The binder covers a stretch of β-sheet on Hcp, the type VI secretion system tube protein of a Gammaproteobacteria bacterium. This surface offers a strand whose backbone is open to hydrogen bonding and, beside it, a face rich in aromatic and aliphatic side chains. Nothing here has been measured: all structures and effects on binding are a model's predictions.

The target sequence is: MSIFVKYGDIQGQAEDSGHKNWMKVESMEWGINRSVASDTAVRGGREVGSVTSSDIKIVRRADRATPKLVMEATLGDGTDVEIHVTQRGKGSGEETYLKYTLQNAIISGYFTAADQDQKPVEHIVISFTQFTVEFTPYDESGNPEAPEMVGFDLATNDKV

The starting design, a 67-residue minibinder, is: GKSLREQLKEFLEKIKKNPGSFSISIKFTEDGIKIEVSGPDPPKEFPEEPAELRFKFLIELLKEVSQ

Predicted complex (target, then binder):
């Protein structure tokens, strides 16, 4: 399993033919939750809370993308981000089976730590106002089937 | 015992009928995918199923809670 990130026009060092110059990352973490206001909620009673998405957190090793990521974290004002989670296909290539698309994404956290003789690790927190998740199933012959998708608008907890 | 599919359907029905809090956390690493669910009677474990089955359930859950 590999994880590739296209952050706007930022160039990474991925070599996969379908993701050339994307950033390859070691891990990604994402979640959703629904919170129900307590009996002391603003509206004075129990109500079905809205569903929220967490920020996406990625972990990667520093490479040529690092200076632009730092600039994005300090001066960025929103861009599109695409994240592909891949599996090994029937051939020698990698197949995307899970795709996140993030709109108006900003880097809300950038943290780095250096170990002795290793490239620095980078923890990057990405906030966004809209997202989609797309899953592509593959049949027994390795051919993609019709994808399934869901999207959500998170702008200020506004409804779509 | 109940299959994972049955447990997820029961969890989904429970969160639809009752305005309860829940959370789903997903972590993708080179070693695999870890999914954690909290809420009323969450599934105890996610068995090793084909990735397709797990992600079909994830998408179905997202569709239910986004409506």
């Amino acid at each position: 399993m590999s994880i590739f990130v296209k952050y706007g026009d930022i160039q990474g060092q991925a070599e996969d033919s379908g993701h050339k110059n994307w950033m390859k990352v070691e891990s990604m973490e994402w979640g959703i939750n629904r919170s129900v206001a307590s009996d002391t909620a603003v509206r004075g009673g129990r109500e079905v809370g809205s569903v929220t998405s967490s920020d996406i957190k990625i972990v990667r090793r520093a490479d040529r993308a690092t200076p632009k990521l730092v600039m994005e974290a300090t001066l960025g004002d929103g861009t599109d981000v695409e994240i592909h989670v891949t599996q090994r296909g029937k051939g020698s290539g990698e197949e995307t089976y899970l795709k996140y698309t993030l709109q108006n994404a900003i880097i809300s956290g950038y943290f780095t730590a250096a170990d002795q003789d290793q490239k620095p690790v980078e923890h990057i927190v990405i906030s966004f106002t809209q997202f989609t998740v797309e899953f592509t199933p593959y049949d027994e012959s390795g051919n993609p089937e019709a994808p399934e998708m869901v999207g959500f608008d998170l702008a200020t907890n506004d409804k779509v | 015992g109940k299959s994972l599919r049955e447990q997820l359907k029961e969890f989904l029905e429970k969160i639809k009928k009752n305005p309860g809090s829940f959370s789903i956390s997903i972590k993708f690493t080179e070693d695999g995918i870890k999914i954690e669910v909290s809420g009323p009677d969450p599934p105890k474990e996610f068995p090793e199923e084909p990735a397709e089955l797990r992600f079909k359930f994830l998408i179905e859950l997202l569709k239910e809670v986004s409506q």

The binder's first strand runs antiparallel to the open strand, pairing binder F22, I24, I26 and F28 with target R34, I32, W30 and M28. Its second helix lies across the neighbouring face. Each variant is made from the running best, which is initially the starting design, and mutations always refer to the binder.

I26V shortens a first-strand residue that hydrogen-bonds to the backbone of target W30 and rests its side chain against the same tryptophan. The mutation leaves predicted target engagement comparable to the running best, and it is not kept. Valine holds the backbone bond but loses the side-chain contact, which suggests that isoleucine's packing here adds little.

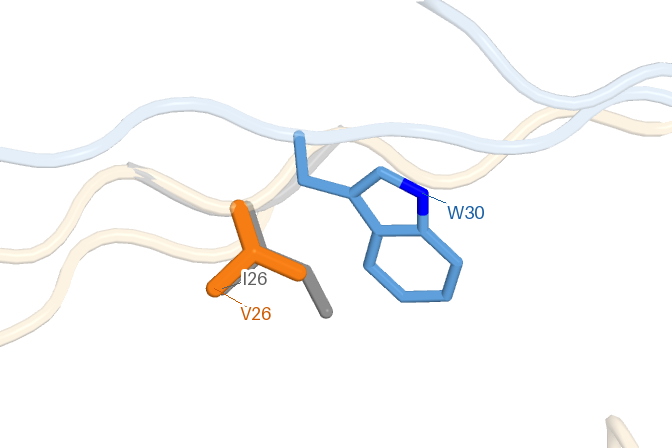
I26V is shown beside target W30, with the old side chain in gray, the new one in orange and the target in blue. These views use one predicted model apiece and draw its polar contacts as dashes; some don't hold up in repeat predictions, and the text doesn't count them.

K27Y replaces the next residue on the strand, a lysine lying against target E29. The modelled interaction is undisturbed by the change, so the running best stands. Tyrosine lies against E29 too, and the lysine's positive charge appears dispensable despite its acidic neighbour.

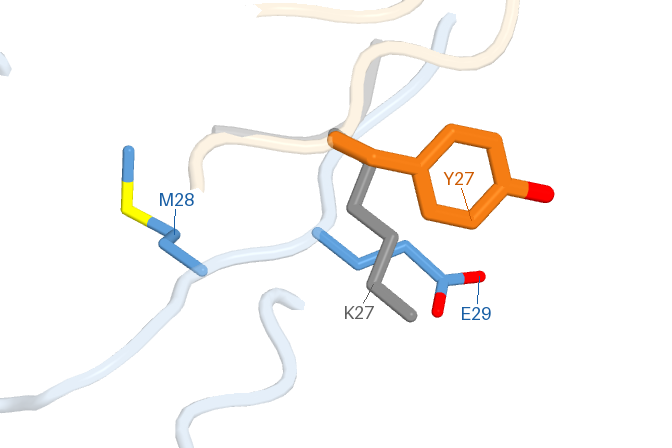
K27Y is shown with target M28 and E29.

F55R puts a charged residue in the second helix, where phenylalanine touches target Y97, L98 and F135. Following the mutation, the complex shows essentially unchanged predicted binding, and phenylalanine stays. Arginine still meets Y97 and F135 and adds a hydrogen bond to target Q87, but it gives up L98, while binder I33 loses target M1. The polar gain may offset the lost packing.

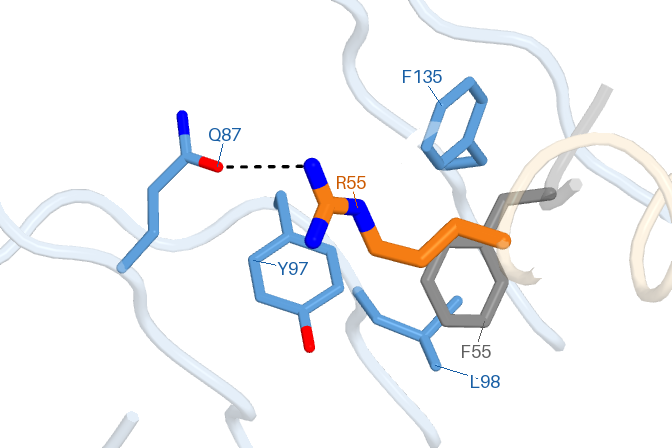
F55R is shown among target Q87, Y97, L98 and F135.

T29N alters the end of the first strand, where threonine only grazes target M1, E26 and S27. Computed binding by this variant resembles that of the running best, which is retained. Asparagine settles against S27, a contact that seems to be worth little.

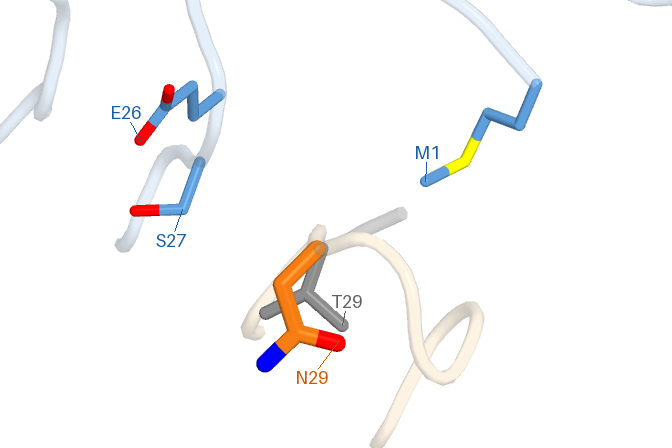
T29N is shown with target M1, E26 and S27.

K63R exchanges one basic residue for another at a second-helix position touching target V150. Predicted engagement is comparable to the running best, and the mutation is set aside. Arginine keeps V150, forms a salt bridge with target E148 and hydrogen-bonds to the backbone of target M149, while binder I59 also reaches V150. Exposed polar contacts compete with water, which may explain why a richer-looking interface brings no clear gain.

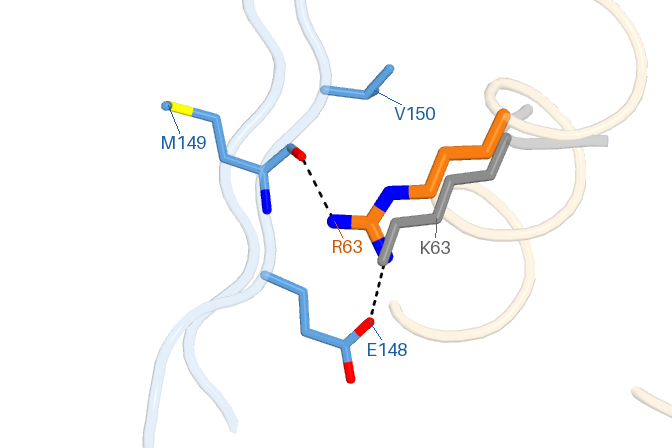
K63R is shown with target E148, M149 and V150.

K27R/E30T changes both the lysine against target E29 and a loop glutamate that brushes target M1 and E26. Due to this pair, the predicted interaction is undermined, and neither mutation is kept. The model cannot place the variant reliably, so there are no new contacts to read. The earlier tolerance of tyrosine at position 27 casts some suspicion on E30T, but neither mutation is tested alone.

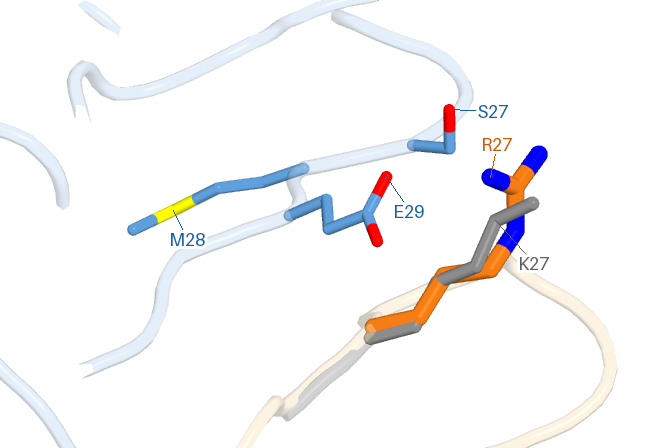
K27R is shown with target S27, M28 and E29.

F22Y/L62D alters a first-strand phenylalanine that pairs with and leans on target R34, along with a second-helix leucine nestled among target W30, I32, V133 and V150. Following these mutations, the complex shows impaired predicted binding, and the variant is dropped. No dependable bound arrangement emerges. Burying aspartate's charge among nonpolar side chains is a likely cause, although the added hydroxyl at position 22 could contribute.

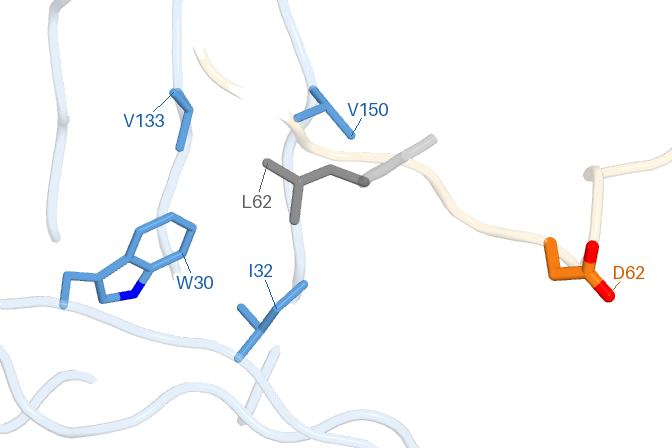
L62D is overlaid on the earlier design's pose, among target W30, I32, V133 and V150.

I26A cuts the isoleucine against target W30 back to a methyl group. Predicted binding resembles that of the running best, which remains the starting design. The backbone bond to W30 survives without the side-chain contact, and binder F22 now touches target N33. As with valine, strand pairing seems not to need isoleucine's bulk.

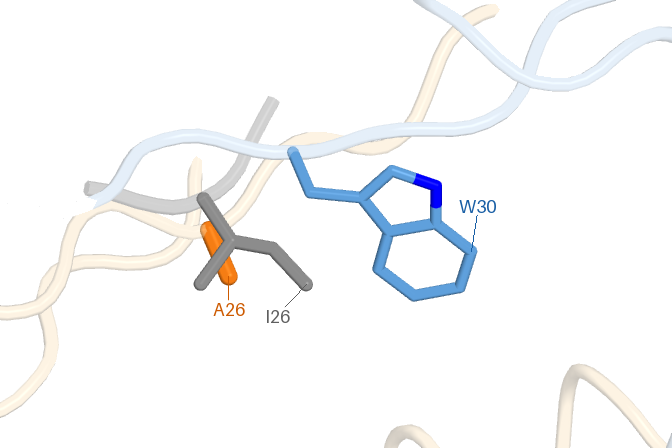
I26A is shown beside target W30.

F28R replaces a first-strand phenylalanine that pairs with the backbone of target M28 and fits its ring among target M28, V85, L98 and Y100. The effect is reduced predicted engagement relative to the running best, and the mutation is discarded. The binder's placement becomes uncertain, plausibly because this largely hydrophobic pocket cannot compensate a charged group for the water it must shed.

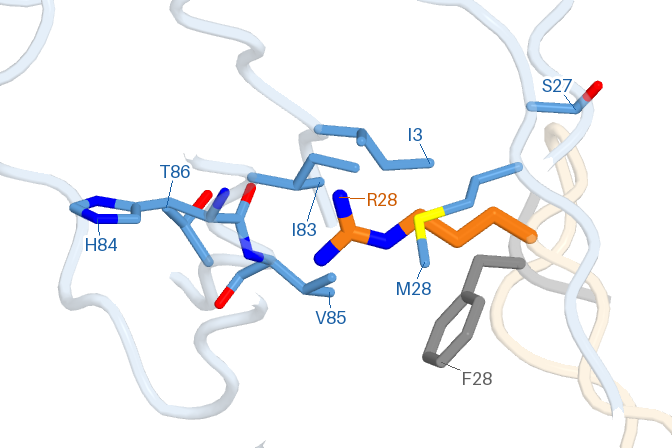
F28R is overlaid on the earlier design's pose, near target I3, M28, I83 and V85.

I26L/P50M swaps the isoleucine against target W30 for its isomer and replaces a second-helix proline that has no lasting contact with the target. Due to these mutations, the modelled interaction is reinforced, and the variant becomes the running best. Leucine keeps both the backbone bond and the packing with W30, binder M50 makes no persistent target contact, and binder I59 gains target V150. Leucine's shape may fit better, or removing proline may help the helix, but this variant cannot separate the two.

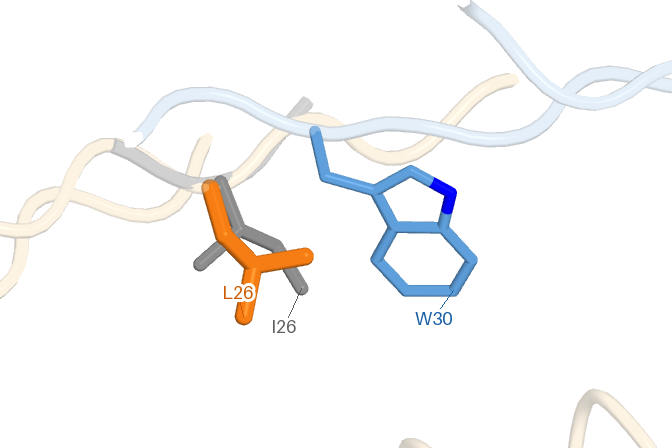
I26L is shown beside target W30.

I15A/L58I changes a first-helix residue whose backbone hydrogen-bonds to target R34, and a second-helix leucine resting on target W30. Following this pair, predicted binding is severely impaired, and neither is carried forward. The model finds no trustworthy placement. Alanine may leave a gap in the binder's own core, and β-branched isoleucine may fit poorly in the helix beside W30; either or both could be responsible.

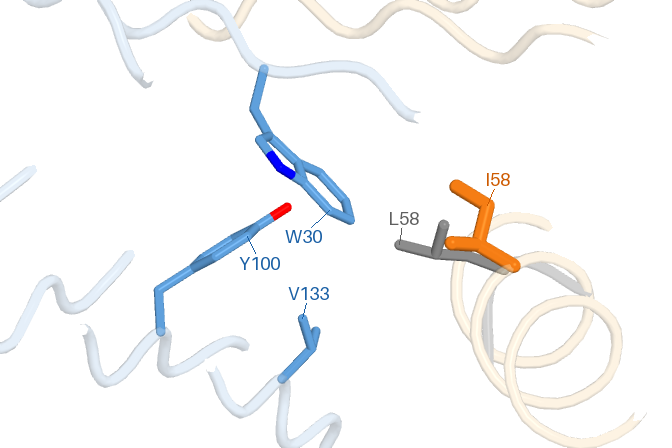
L58I is shown with target W30, Y100 and V133.

R54L replaces a second-helix arginine that makes no consistent contact with the target. Predicted binding by this variant surpasses that of the running best, so R54L joins I26L/P50M. The leucine has no regular target partner either, but contacts shift elsewhere. Binder N18 gains a backbone hydrogen bond to target R34, and binder F22 reaches target N33 and V51, while binder S23, I24 and L26 lose their packing against target N33, I32 and W30, respectively. The benefit is probably indirect, perhaps arising from how the binder's helix sits against its own sheet.

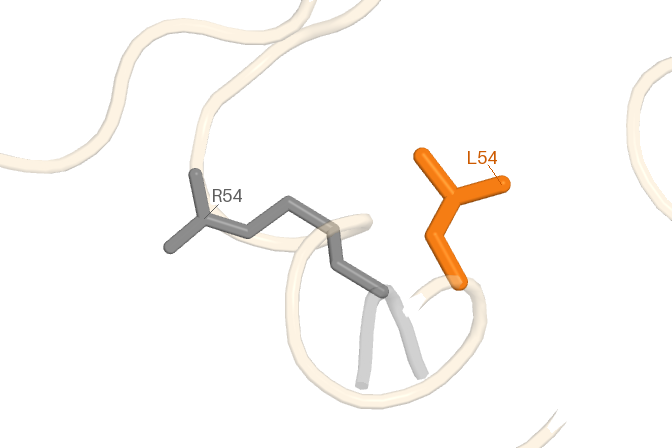
R54L is shown with the old binder overlaid on the new pose and no target residue near enough to draw.

F28A removes the ring that now touches target M1, M28, V85 and L98. Computed engagement is reduced relative to the running best, so phenylalanine stays. Alanine preserves the backbone bond to M28 and touches target I3 and V85, but no longer packs against M1, M28 or L98. Among other shifts, binder S25 loses its hydrogen bond to target E29. Together with F28R, this suggests that the pocket needs both bulk and nonpolar character.

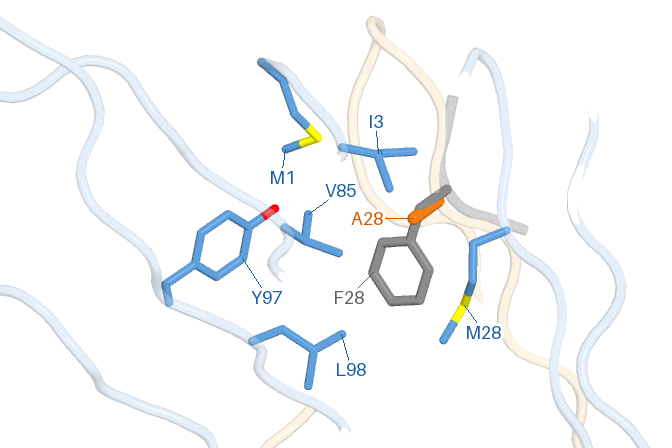
F28A is shown among target M1, I3, M28, V85, Y97 and L98.

L26I restores the original residue where leucine currently holds only a backbone bond to target W30. Due to the reversal, the predicted interaction is undermined, and leucine is retained. Isoleucine makes the same bond, and binder F55 gains target Y100, so the contacts do not explain the loss. The variant does isolate position 26: leucine is preferred in this background, even though isoleucine, valine and alanine are about equivalent in the starting one.

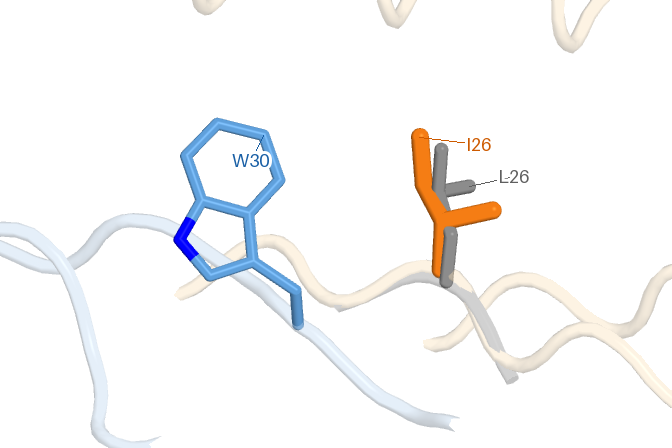
L26I is shown beside target W30.

F55I replaces the second-helix ring that now lies against target W30, L98, V133 and F135. Following the mutation, the complex shows improved predicted binding, and this variant becomes the running best. Isoleucine touches just L98 and F135, while binder I33, K56 and I59 gain target M1, F135 and E148, respectively. Some other contacts lapse, including binder L62 with target W30. A smaller hydrophobic side chain may let the helix settle more comfortably on the sheet.

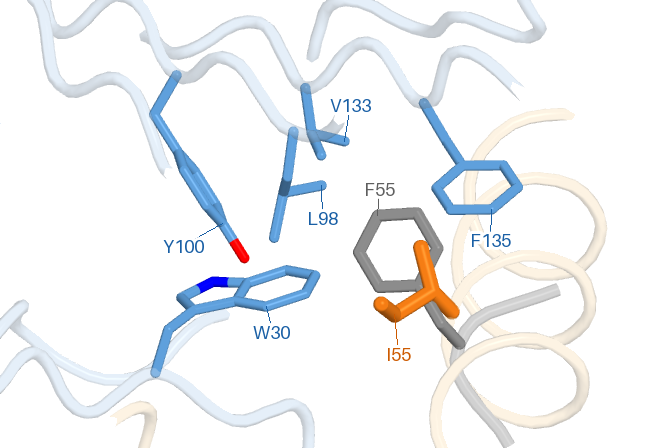
F55I is shown among target W30, L98, Y100, V133 and F135.

F22P puts proline in the first strand, where phenylalanine pairs with the backbone of target R34 and touches target I32, N33 and R34. Predicted binding trails far behind that of the running best, and the variant is dropped. Proline keeps a backbone bond and packing with R34 but loses I32 and N33. In the preceding binder loop, N18 and G20 lose their hydrogen bonds to R34, and S21 its bond to target V36. Proline's constrained backbone and missing amide hydrogen probably distort this junction, and the loss of the aromatic ring may add to the cost.

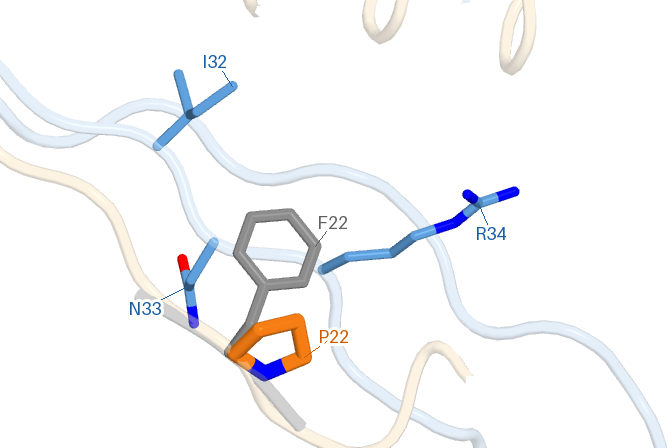
F22P is shown with target I32, N33 and R34.

L62V shortens the second-helix leucine that sits among target I32, F131, V150 and F152. The effect is reduced modelled engagement, so the running best stands. Valine keeps the other partners but falls short of F131, and binder I59 loses target M149. Leucine's longer reach and greater ease in a helix probably both suit this site.

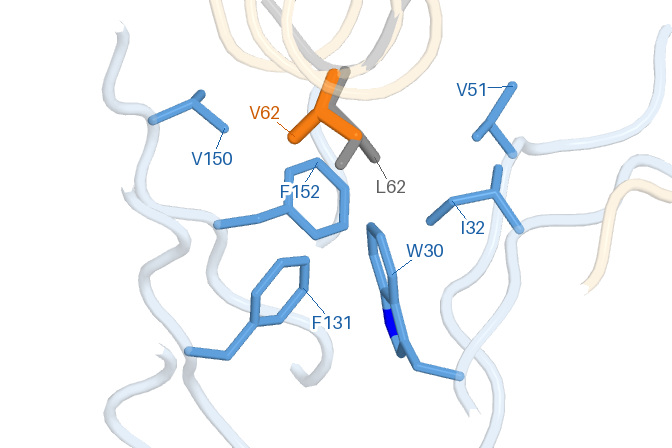
L62V is shown among target W30, I32, V51, F131, V150 and F152.

The best design overall carries I26L/P50M/R54L/F55I. Its interface is modelled with confidence, and its predicted binding is far better than that of the starting design.

Its sequence is: GKSLREQLKEFLEKIKKNPGSFSISLKFTEDGIKIEVSGPDPPKEFPEEMAELLIKFLIELLKEVSQ

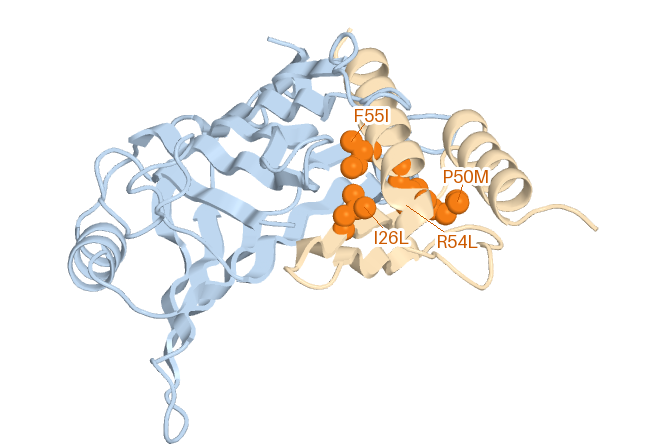
The final complex is shown with the target in pale blue, the binder in pale orange and the side chains of I26L/P50M/R54L/F55I as orange spheres.

The predictions favor a binder that extends the target's sheet, pairing binder positions 22 to 30 with target R34 to E26 while the preceding loop holds target R34 and V36. Along that strand, they favor phenylalanine over proline at 22, leucine at 26, and a large nonpolar residue such as phenylalanine at 28, where it meets target M28, V85 and L98. On the second helix, they favor isoleucine at 55 against target L98 and F135, and leucine at 62 among target I32, F131, V150 and F152. Leucine is also preferred at 54, away from direct contact, while the separate value of methionine at 50 is unknown.

The predictions argue against shrinking binder positions 28 or 62 and against arginine at 28. They also disfavor K27R/E30T, F22Y/L62D and especially I15A/L58I, though only as pairs. Added polar contacts at 55 and 63 bring no clear predicted gain, so the modelled preference is for intact strand pairing backed by well-fitted hydrophobic side chains.